# Side-chain swaps in a minibinder against a probable glycosyl transferase

Target, from a probable glycosyl transferase of Crocosphaera watsonii: MSNYTFVFLEIFSQEGGIQAYVKDVLKAYLSLIEKFSNAPKTDIFLLRDAPDCNNPLTSELITYHYLKTLSPWKGRLKLAINLLKHLVTNRPKRVFCGHINLAPLTQFFCQPLGIPYTVLTYGKEV

Starting binder: MSPEARAQLKANAREYRDYIENGDDSLDPNFLPEYMAVFSFYQRVKKNGFTEEEIDEILDEVEAER

Co-folded model of the target and the binder:
Amino acid sequence: MSNYTFVFLEIFSQEGGIQAYVKDVLKAYLSLIEKFSNAPKTDIFLLRDAPDCNNPLTSELITYHYLKTLSPWKGRLKLAINLLKHLVTNRPKRVFCGHINLAPLTQFFCQPLGIPYTVLTYGKEV
Amino acid sequence: MSPEARAQLKANAREYRDYIENGDDSLDPNFLPEYMAVFSFYQRVKKNGFTEEEIDEILDEVEAER
Repeated sequence: MSNYTFVFLEIFSQEGGIQAYVKDVLKAYLSLIEKFSNAPKTDIFLLRDAPDCNNPLTSELITYHYLKTLSPWKGRLKLAINLLKHLVTNRPKRVFCGHINLAPLTQFFCQPLGIPYTVLTYGKEV
Repeated sequence: MSPEARAQLKANAREYRDYIENGDDSLDPNFLPEYMAVFSFYQRVKKNGFTEEEIDEILDEVEAER
């Protein structure tokens, strides 16, 4: 079964143009996958969103991993460990990296495992 | 969970914390030492079957040491 994984810094605990754009993308993504009789499983990792954030995009098709902690080094380690475990165990078809600051982490884990990844640039042509 | 395996995982966590908080290696383009530390930590967790609760407790103990 093919699965997709997204990694973001934060979507729901901060307001901004990038967050609004990401919410629109995820809403469109949900509308698309809901049409499949065998909808793909999706995991979304959020380094700086807490479990009690206001997430209007919850779905039975998406597993959210909220990793915000008061201790930044613990949050960073927990993201790295949980993402690595997920990639080894579930081998998603593709990983979407939603922030340039997470691209080194995504690259370092995905390349040795042979998992394709894409860095979202949010309209910045580079 | 053996006391030795727990102590080793705690030492790994302490090394990672020190790297993140005290490292002046922001110019390392690949951040290789950090990612090797994460890989070592993960392998020890997997080898010894640490639960998420056990890991959280160990990380909290490391945080409290300072």

The site was mostly helical. The target's Trp73, Leu77, Ala80, Ile81 and Leu84 formed a hydrophobic strip bordered by the positively charged Lys74, Arg76, Lys78 and Lys85. Nearby lay a nonpolar patch of Pro104, Leu105, Phe108 and Phe109. The binder met this surface with three helices. It had 66 residues, so higher numbers always belong to the target, and lower numbers are the binder's unless stated otherwise.

All structures and binding changes here were computed, not measured. Each design was made from the best design so far.

## Design 1: p.Ile20Tyr/p.Val38Ile/p.Glu63Asp

Following these swaps, the target was predicted to be bound better than by the starting binder. In helix 1, Ile20 had touched only Trp73, whereas the larger tyrosine also reached Pro72 and Arg76. In helix 3, Asp63 kept the hydrogen bonds to Ser71 and Trp73, and added packing and a salt bridge with Lys74. Ile38, in helix 2, met Ala80 and Phe109 as valine had. No swap could be credited alone, and all three were carried forward.

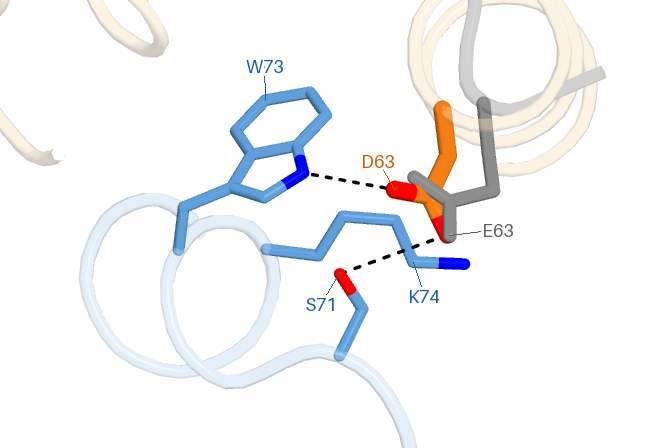
The p.Glu63Asp swap, old side chain gray and new orange, with the target's Ser71, Trp73 and Lys74 in blue. Only one of the repeated predictions is pictured each time, with dashes for its possible hydrogen bonds; the discussion ignores those that don't recur across predictions.

## Design 2: p.Asn30His/p.Phe39His/p.Leu59Asp

For predicted binding, these swaps were very harmful, and no reliable pose emerged. Leu59, in helix 3, had nestled among Trp73, Lys74, Leu77 and Lys78. Burying a carboxylate there was probably costly, since charged groups prefer water. Phe39 had only grazed Leu84, and the loop residue Asn30 had no lasting contact.

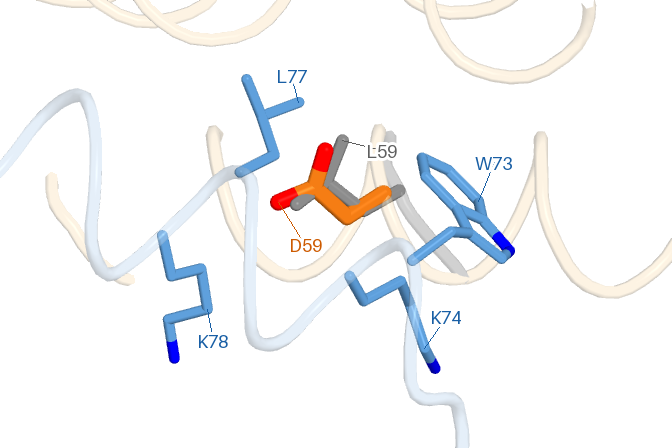
The p.Leu59Asp swap overlaid on the earlier pose, with target Trp73, Lys74, Leu77 and Lys78.

## Design 3: p.Tyr35Leu/p.Tyr42Gln

This mutant looked like a large step backward in the model. Tyr35 had covered Pro104, Leu105 and Phe108, but leucine reached only Phe108. Gln42 kept Leu84 and lost Lys85, while Ile38 left Phe109. Helix 2 appeared to need broad rings to span this surface.

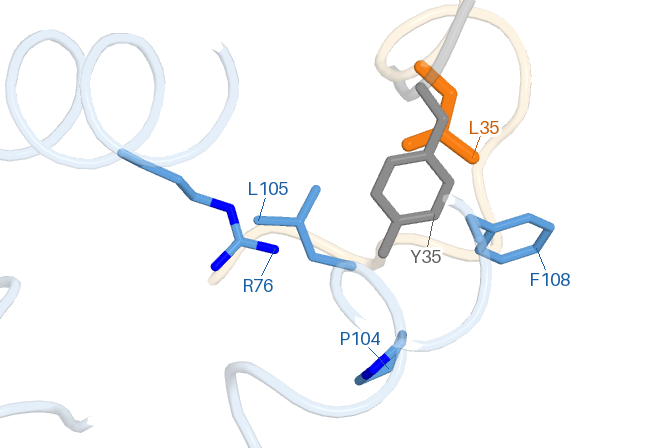
The p.Tyr35Leu swap near target Pro104, Leu105 and Phe108.

## Design 4: p.Arg17Lys/p.Asp56Arg

Once these swaps were introduced, the predicted interaction weakened sharply, and the binder could not be placed reliably. Arg17 had rested against Trp73, and Asp56 in helix 3 had formed a salt bridge with Lys78. Reversing that charge plausibly turned attraction into repulsion, although the milder lysine swap may have contributed.

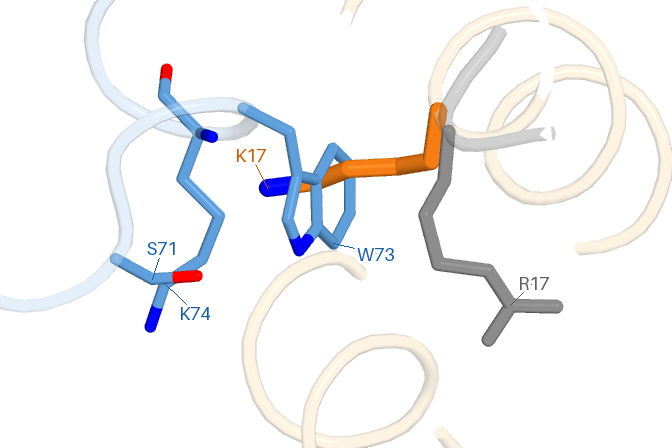
The p.Arg17Lys swap overlaid on the earlier pose, with target Ser71, Trp73 and Lys74.

## Design 5: p.Phe41Val/p.Arg66Lys

With these swaps in, the binder ended up with about the same predicted affinity as the best design so far. Val41, in helix 2, still reached Leu77 and Ile81, suggesting that a smaller nonpolar group sufficed. The terminal residue lost a faint touch on Trp73, and Ile55 left Ile81. Neither swap was kept.

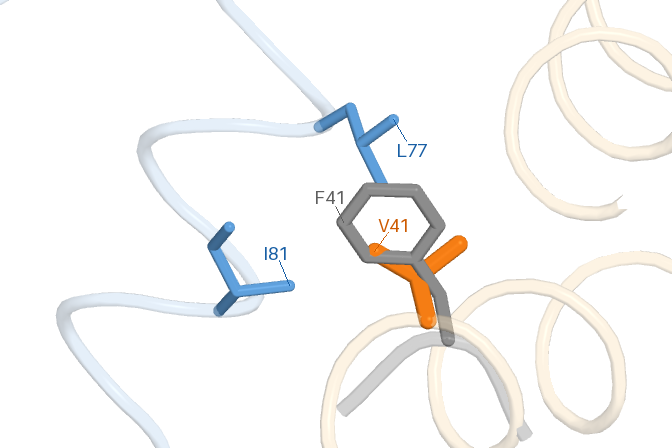
The p.Phe41Val swap beside target Leu77 and Ile81.

## Design 6: p.Tyr16Phe/p.Phe39Leu

Following this pair, the target was expected to be bound more tightly. Phe16, in helix 1, gave up a hydrogen bond to Arg76 but stayed against Trp73, Arg76 and Leu77, so the ring seemed to matter more than the hydroxyl. Position 39 traded a glancing contact with Leu84 for packing against Phe108, and Tyr35 regained a hydrogen bond to the Leu105 backbone. Both swaps were carried forward.

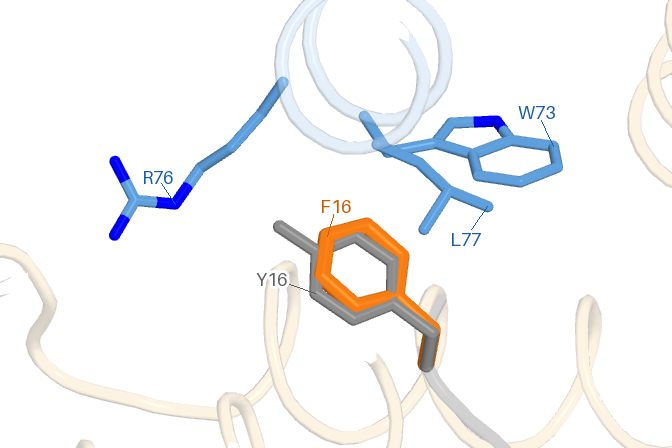
The p.Tyr16Phe swap with target Trp73, Arg76 and Leu77.

## Design 7: p.Phe16Val/p.Val62Tyr/p.Asp63Thr

For modelled binding, this trio was severely damaging and left the pose uncertain. All three original residues had touched Trp73. Valine removed a ring, tyrosine may have crowded the tryptophan, and threonine lacked the charge to pair with Lys74. Their effects could not be separated.

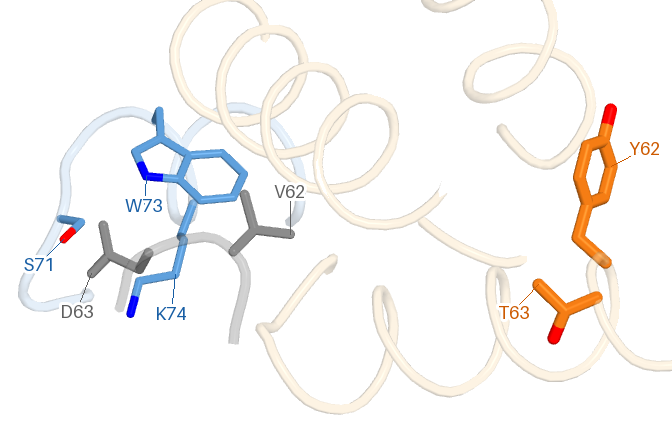
The p.Val62Tyr/p.Asp63Thr swaps overlaid on the earlier pose, with target Ser71, Trp73 and Lys74.

## Design 8: p.Ser26Thr/p.Glu34Leu/p.Ile55Val

Honestly, this mutant looked like a wash in the prediction, and it was not kept. Position 34, in helix 2, lost its salt bridge with Arg76, and Tyr35 lost its hydrogen bond. Thr26 stayed clear of the target, while Val55 brushed Ile81. New packing between Pro29 and Pro104 may have offset the losses.

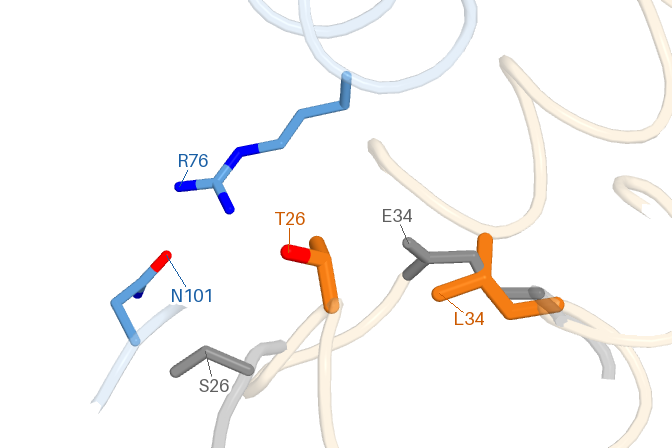
The p.Ser26Thr/p.Glu34Leu swaps with target Arg76 and Asn101.

## Design 9: p.Glu21Met/p.Leu27His/p.Ile38Val

Once these swaps were made, the computed interaction weakened. The loop residue Leu27 had lain against Pro104, a contact the more polar histidine did not hold, and position 21 lost its light touch on Trp73. Val38 still met Ala80 and Phe109, though with one carbon fewer it perhaps filled the space less well.

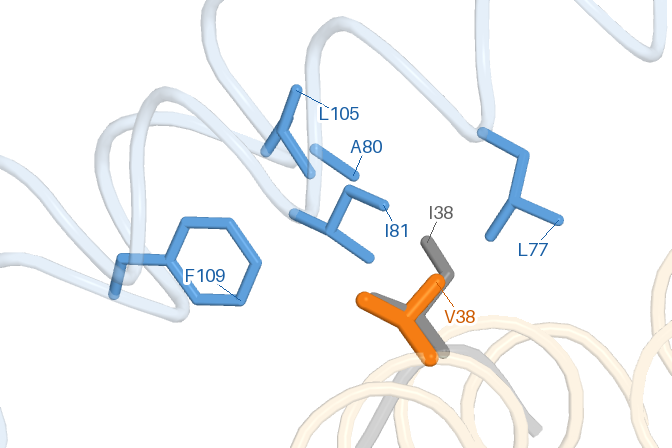
The p.Ile38Val swap among target Leu77, Ala80, Ile81, Leu105 and Phe109.

## Design 10: p.Arg17Ala/p.Tyr20Leu/p.Tyr35Met

With these swaps in, the design ended up a weaker predicted binder. Ala17 still touched Trp73, but Leu20 no longer reached Pro72, and Met35 lost both Pro104 and the hydrogen bond to Leu105. Aromatic rings often stack well on prolines, which may explain why aliphatic replacements served poorly.

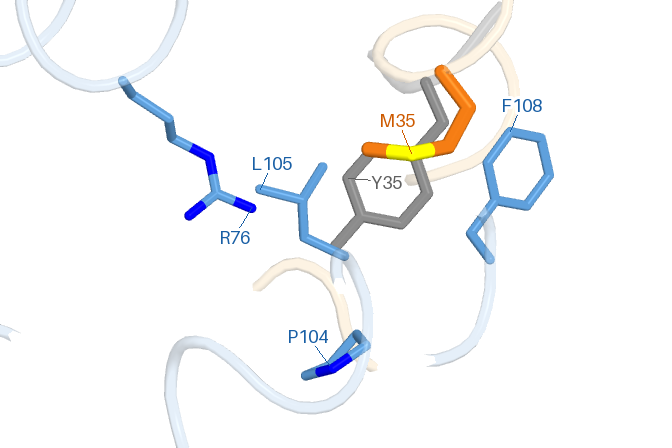
The p.Tyr35Met swap near target Pro104, Leu105 and Phe108.

## Design 11: p.Glu21Phe/p.Ile38Val/p.Ile55Tyr

Following these changes, the target was predicted to be bound far less well. Phe21 settled against Trp73, but Val38 lost Phe109 and Tyr55 only skimmed Ile81 and Asn82. Tyr42 also left Ile81, and the salt bridge from Asp63 to Lys74 broke. Valine had reached Phe109 in earlier designs, so the bulky newcomers may have shifted the fit.

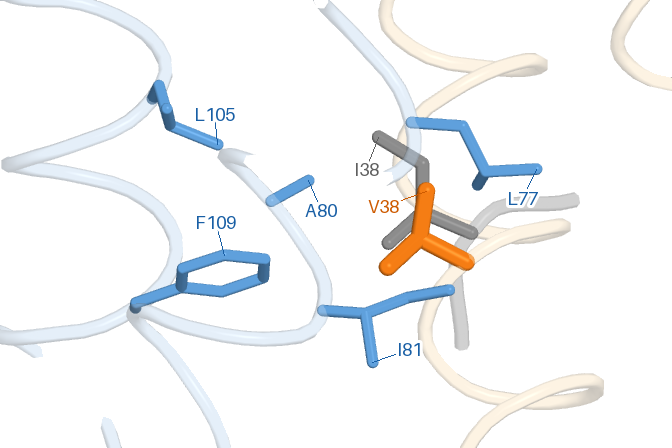
The p.Ile38Val swap with target residues including Ala80 and Phe109.

## Design 12: p.Tyr20Phe/p.Phe31Leu/p.Glu34Gln

For predicted binding, this combination was harmful. Phe20 kept Pro72, Trp73 and Arg76, Leu31 in the loop grazed Pro104, and neutral Gln34 lost the salt bridge with Arg76. That bridge had also vanished in design 8 without a net penalty, so the contacts did not fully explain this result.

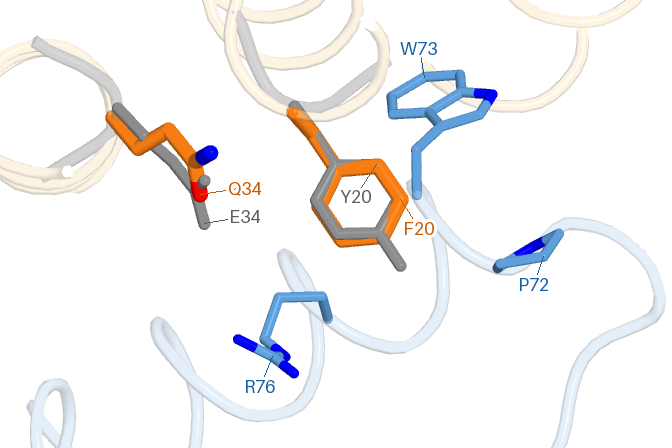
The p.Tyr20Phe/p.Glu34Gln swaps with target Pro72, Trp73 and Arg76.

## Design 13: p.Tyr42Arg/p.Leu59Arg/p.Asp60Gln

This mutant looked like a major setback in the model, with no dependable pose. Tyr42 had covered Ile81, Leu84 and Lys85, Leu59 had sat beside Lys74 and Lys78, and Asp60 had paired with Lys74. Adding two positive charges and removing a negative one probably repelled this lysine-rich helix and spoiled the hydrophobic packing.

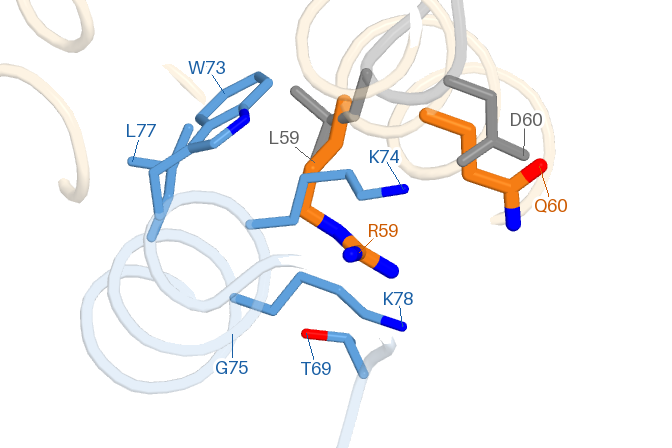
The p.Leu59Arg/p.Asp60Gln swaps overlaid on the earlier pose, with target Trp73, Lys74, Leu77 and Lys78.

## Design 14: p.Glu34Asn/p.Asp63Ser

Once both acids were replaced, the modelled interaction weakened. Asn34 lost Arg76, and Ser63 kept only the hydrogen bond to Ser71, letting go of Trp73 and Lys74. Leu59 also slipped off Leu77. Given design 8, position 63 was the likelier cause, though it was not tested alone.

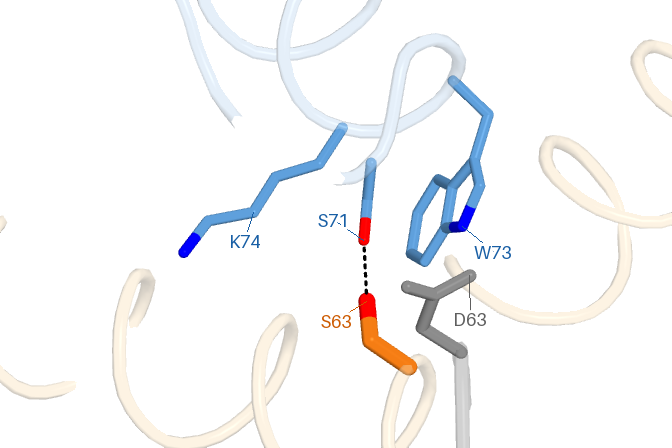
The p.Asp63Ser swap beside target Ser71, Trp73 and Lys74.

## Design 15: p.Tyr20Val/p.Met36Leu/p.Tyr42Arg

With these swaps in, the binder ended up much weaker in the prediction, and its placement was unresolved. Met36 had scarcely reached Phe108, so the tyrosines were the stronger suspects. Valine was probably too short to span Pro72, Trp73 and Arg76, and Arg42 would again have put positive charge near Lys85.

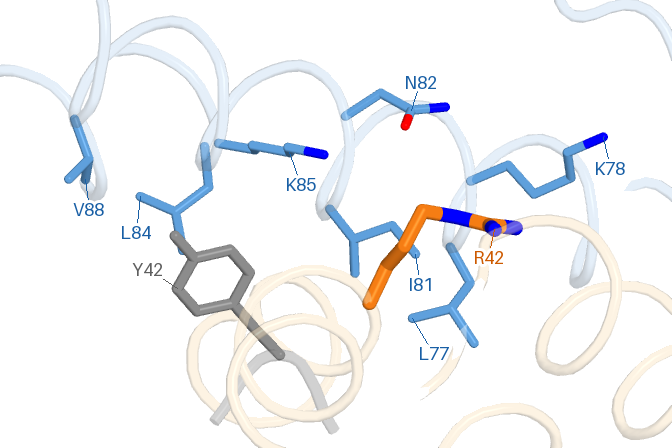
The p.Tyr42Arg swap overlaid on the earlier pose, with target Ile81, Leu84 and Lys85.

## Design 16: p.Tyr20Ile/p.Asp63Lys

Following this pair, the target was expected to be held far more weakly, and the binder adopted a different pose. Ile20 now lay against the target's Pro40, while Lys63 brushed the target's Lys35 and Phe36. Isoleucine had been compatible with the original site in the starting binder, which pointed to the charge reversal beside Lys74.

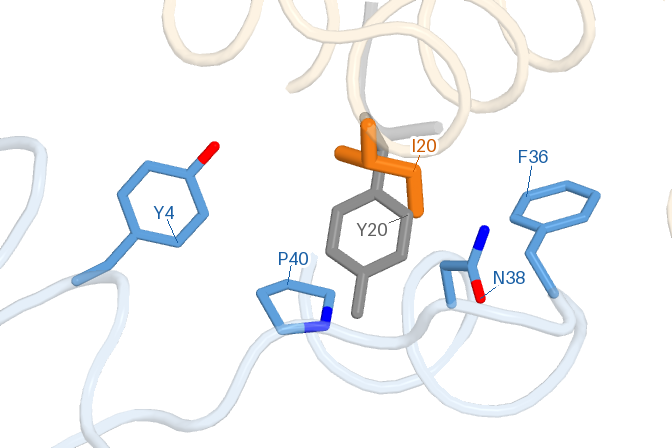
The p.Tyr20Ile swap, with the old binder overlaid on the new pose, near target Tyr4, Phe36, Asn38 and Pro40.

## Design 17: p.Met1Pro/p.Phe31Gln/p.Tyr35Phe

For predicted binding, these swaps were beneficial, and all were kept. Phe35 retained Pro104, Leu105 and Phe108 while dropping the hydrogen bond to the Leu105 backbone. Loop positions 1 and 31 had no lasting target contact before or after. A ring without a hydroxyl may be cheaper to bury, but the contacts alone did not explain the gain.

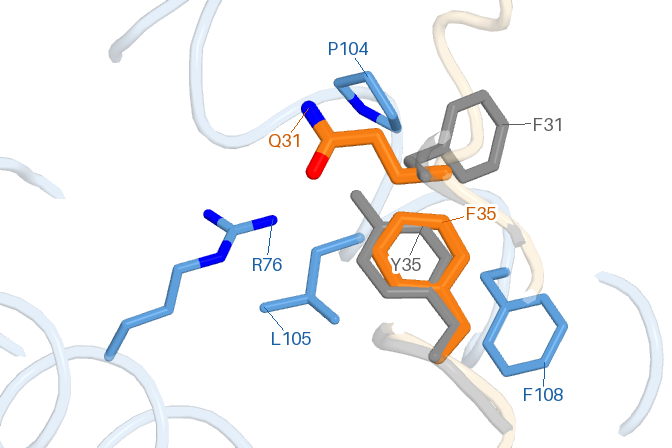
The p.Phe31Gln/p.Tyr35Phe swaps with target Arg76, Pro104, Leu105 and Phe108.

## The resulting binder

Design 17 was the best overall, with a confidently modelled interface and far better predicted binding than the start. It combined the swaps of designs 1, 6 and 17.

Final sequence: PSPEARAQLKANAREFRDYYENGDDSLDPNQLPEFMAILSFYQRVKKNGFTEEEIDEILDEVDAER

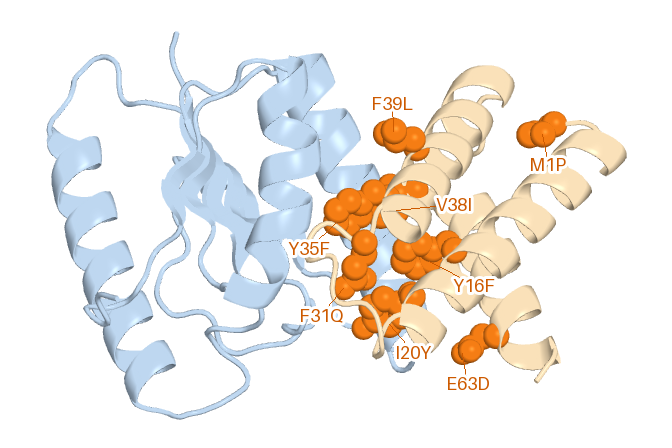
The final complex, with the target pale blue, the binder pale orange and side chains that differ from the start as orange spheres.

## What this target wants

The predictions favored aromatic rings at binder positions 16 and 20 around Trp73 and Arg76, at 35 against Pro104, Leu105 and Phe108, and at 42 along Ile81, Leu84 and Lys85. Hydroxyls appeared dispensable at 16 and 35, while the best design retained tyrosine at 20. Aliphatic Ile38, Leu39, Leu59 and Val62 filled out the nonpolar face, and position 41 accepted phenylalanine or valine.

They also favored acids at 56, 60 and 63, facing Lys78 and Lys74, with weaker evidence for Glu34. Because swaps always came in groups, each preference remained an inference. The changes to avoid were charge at 59, positive residues facing the target's lysines, loss of the four main rings, and probably extra bulk at 21, 55 or 62.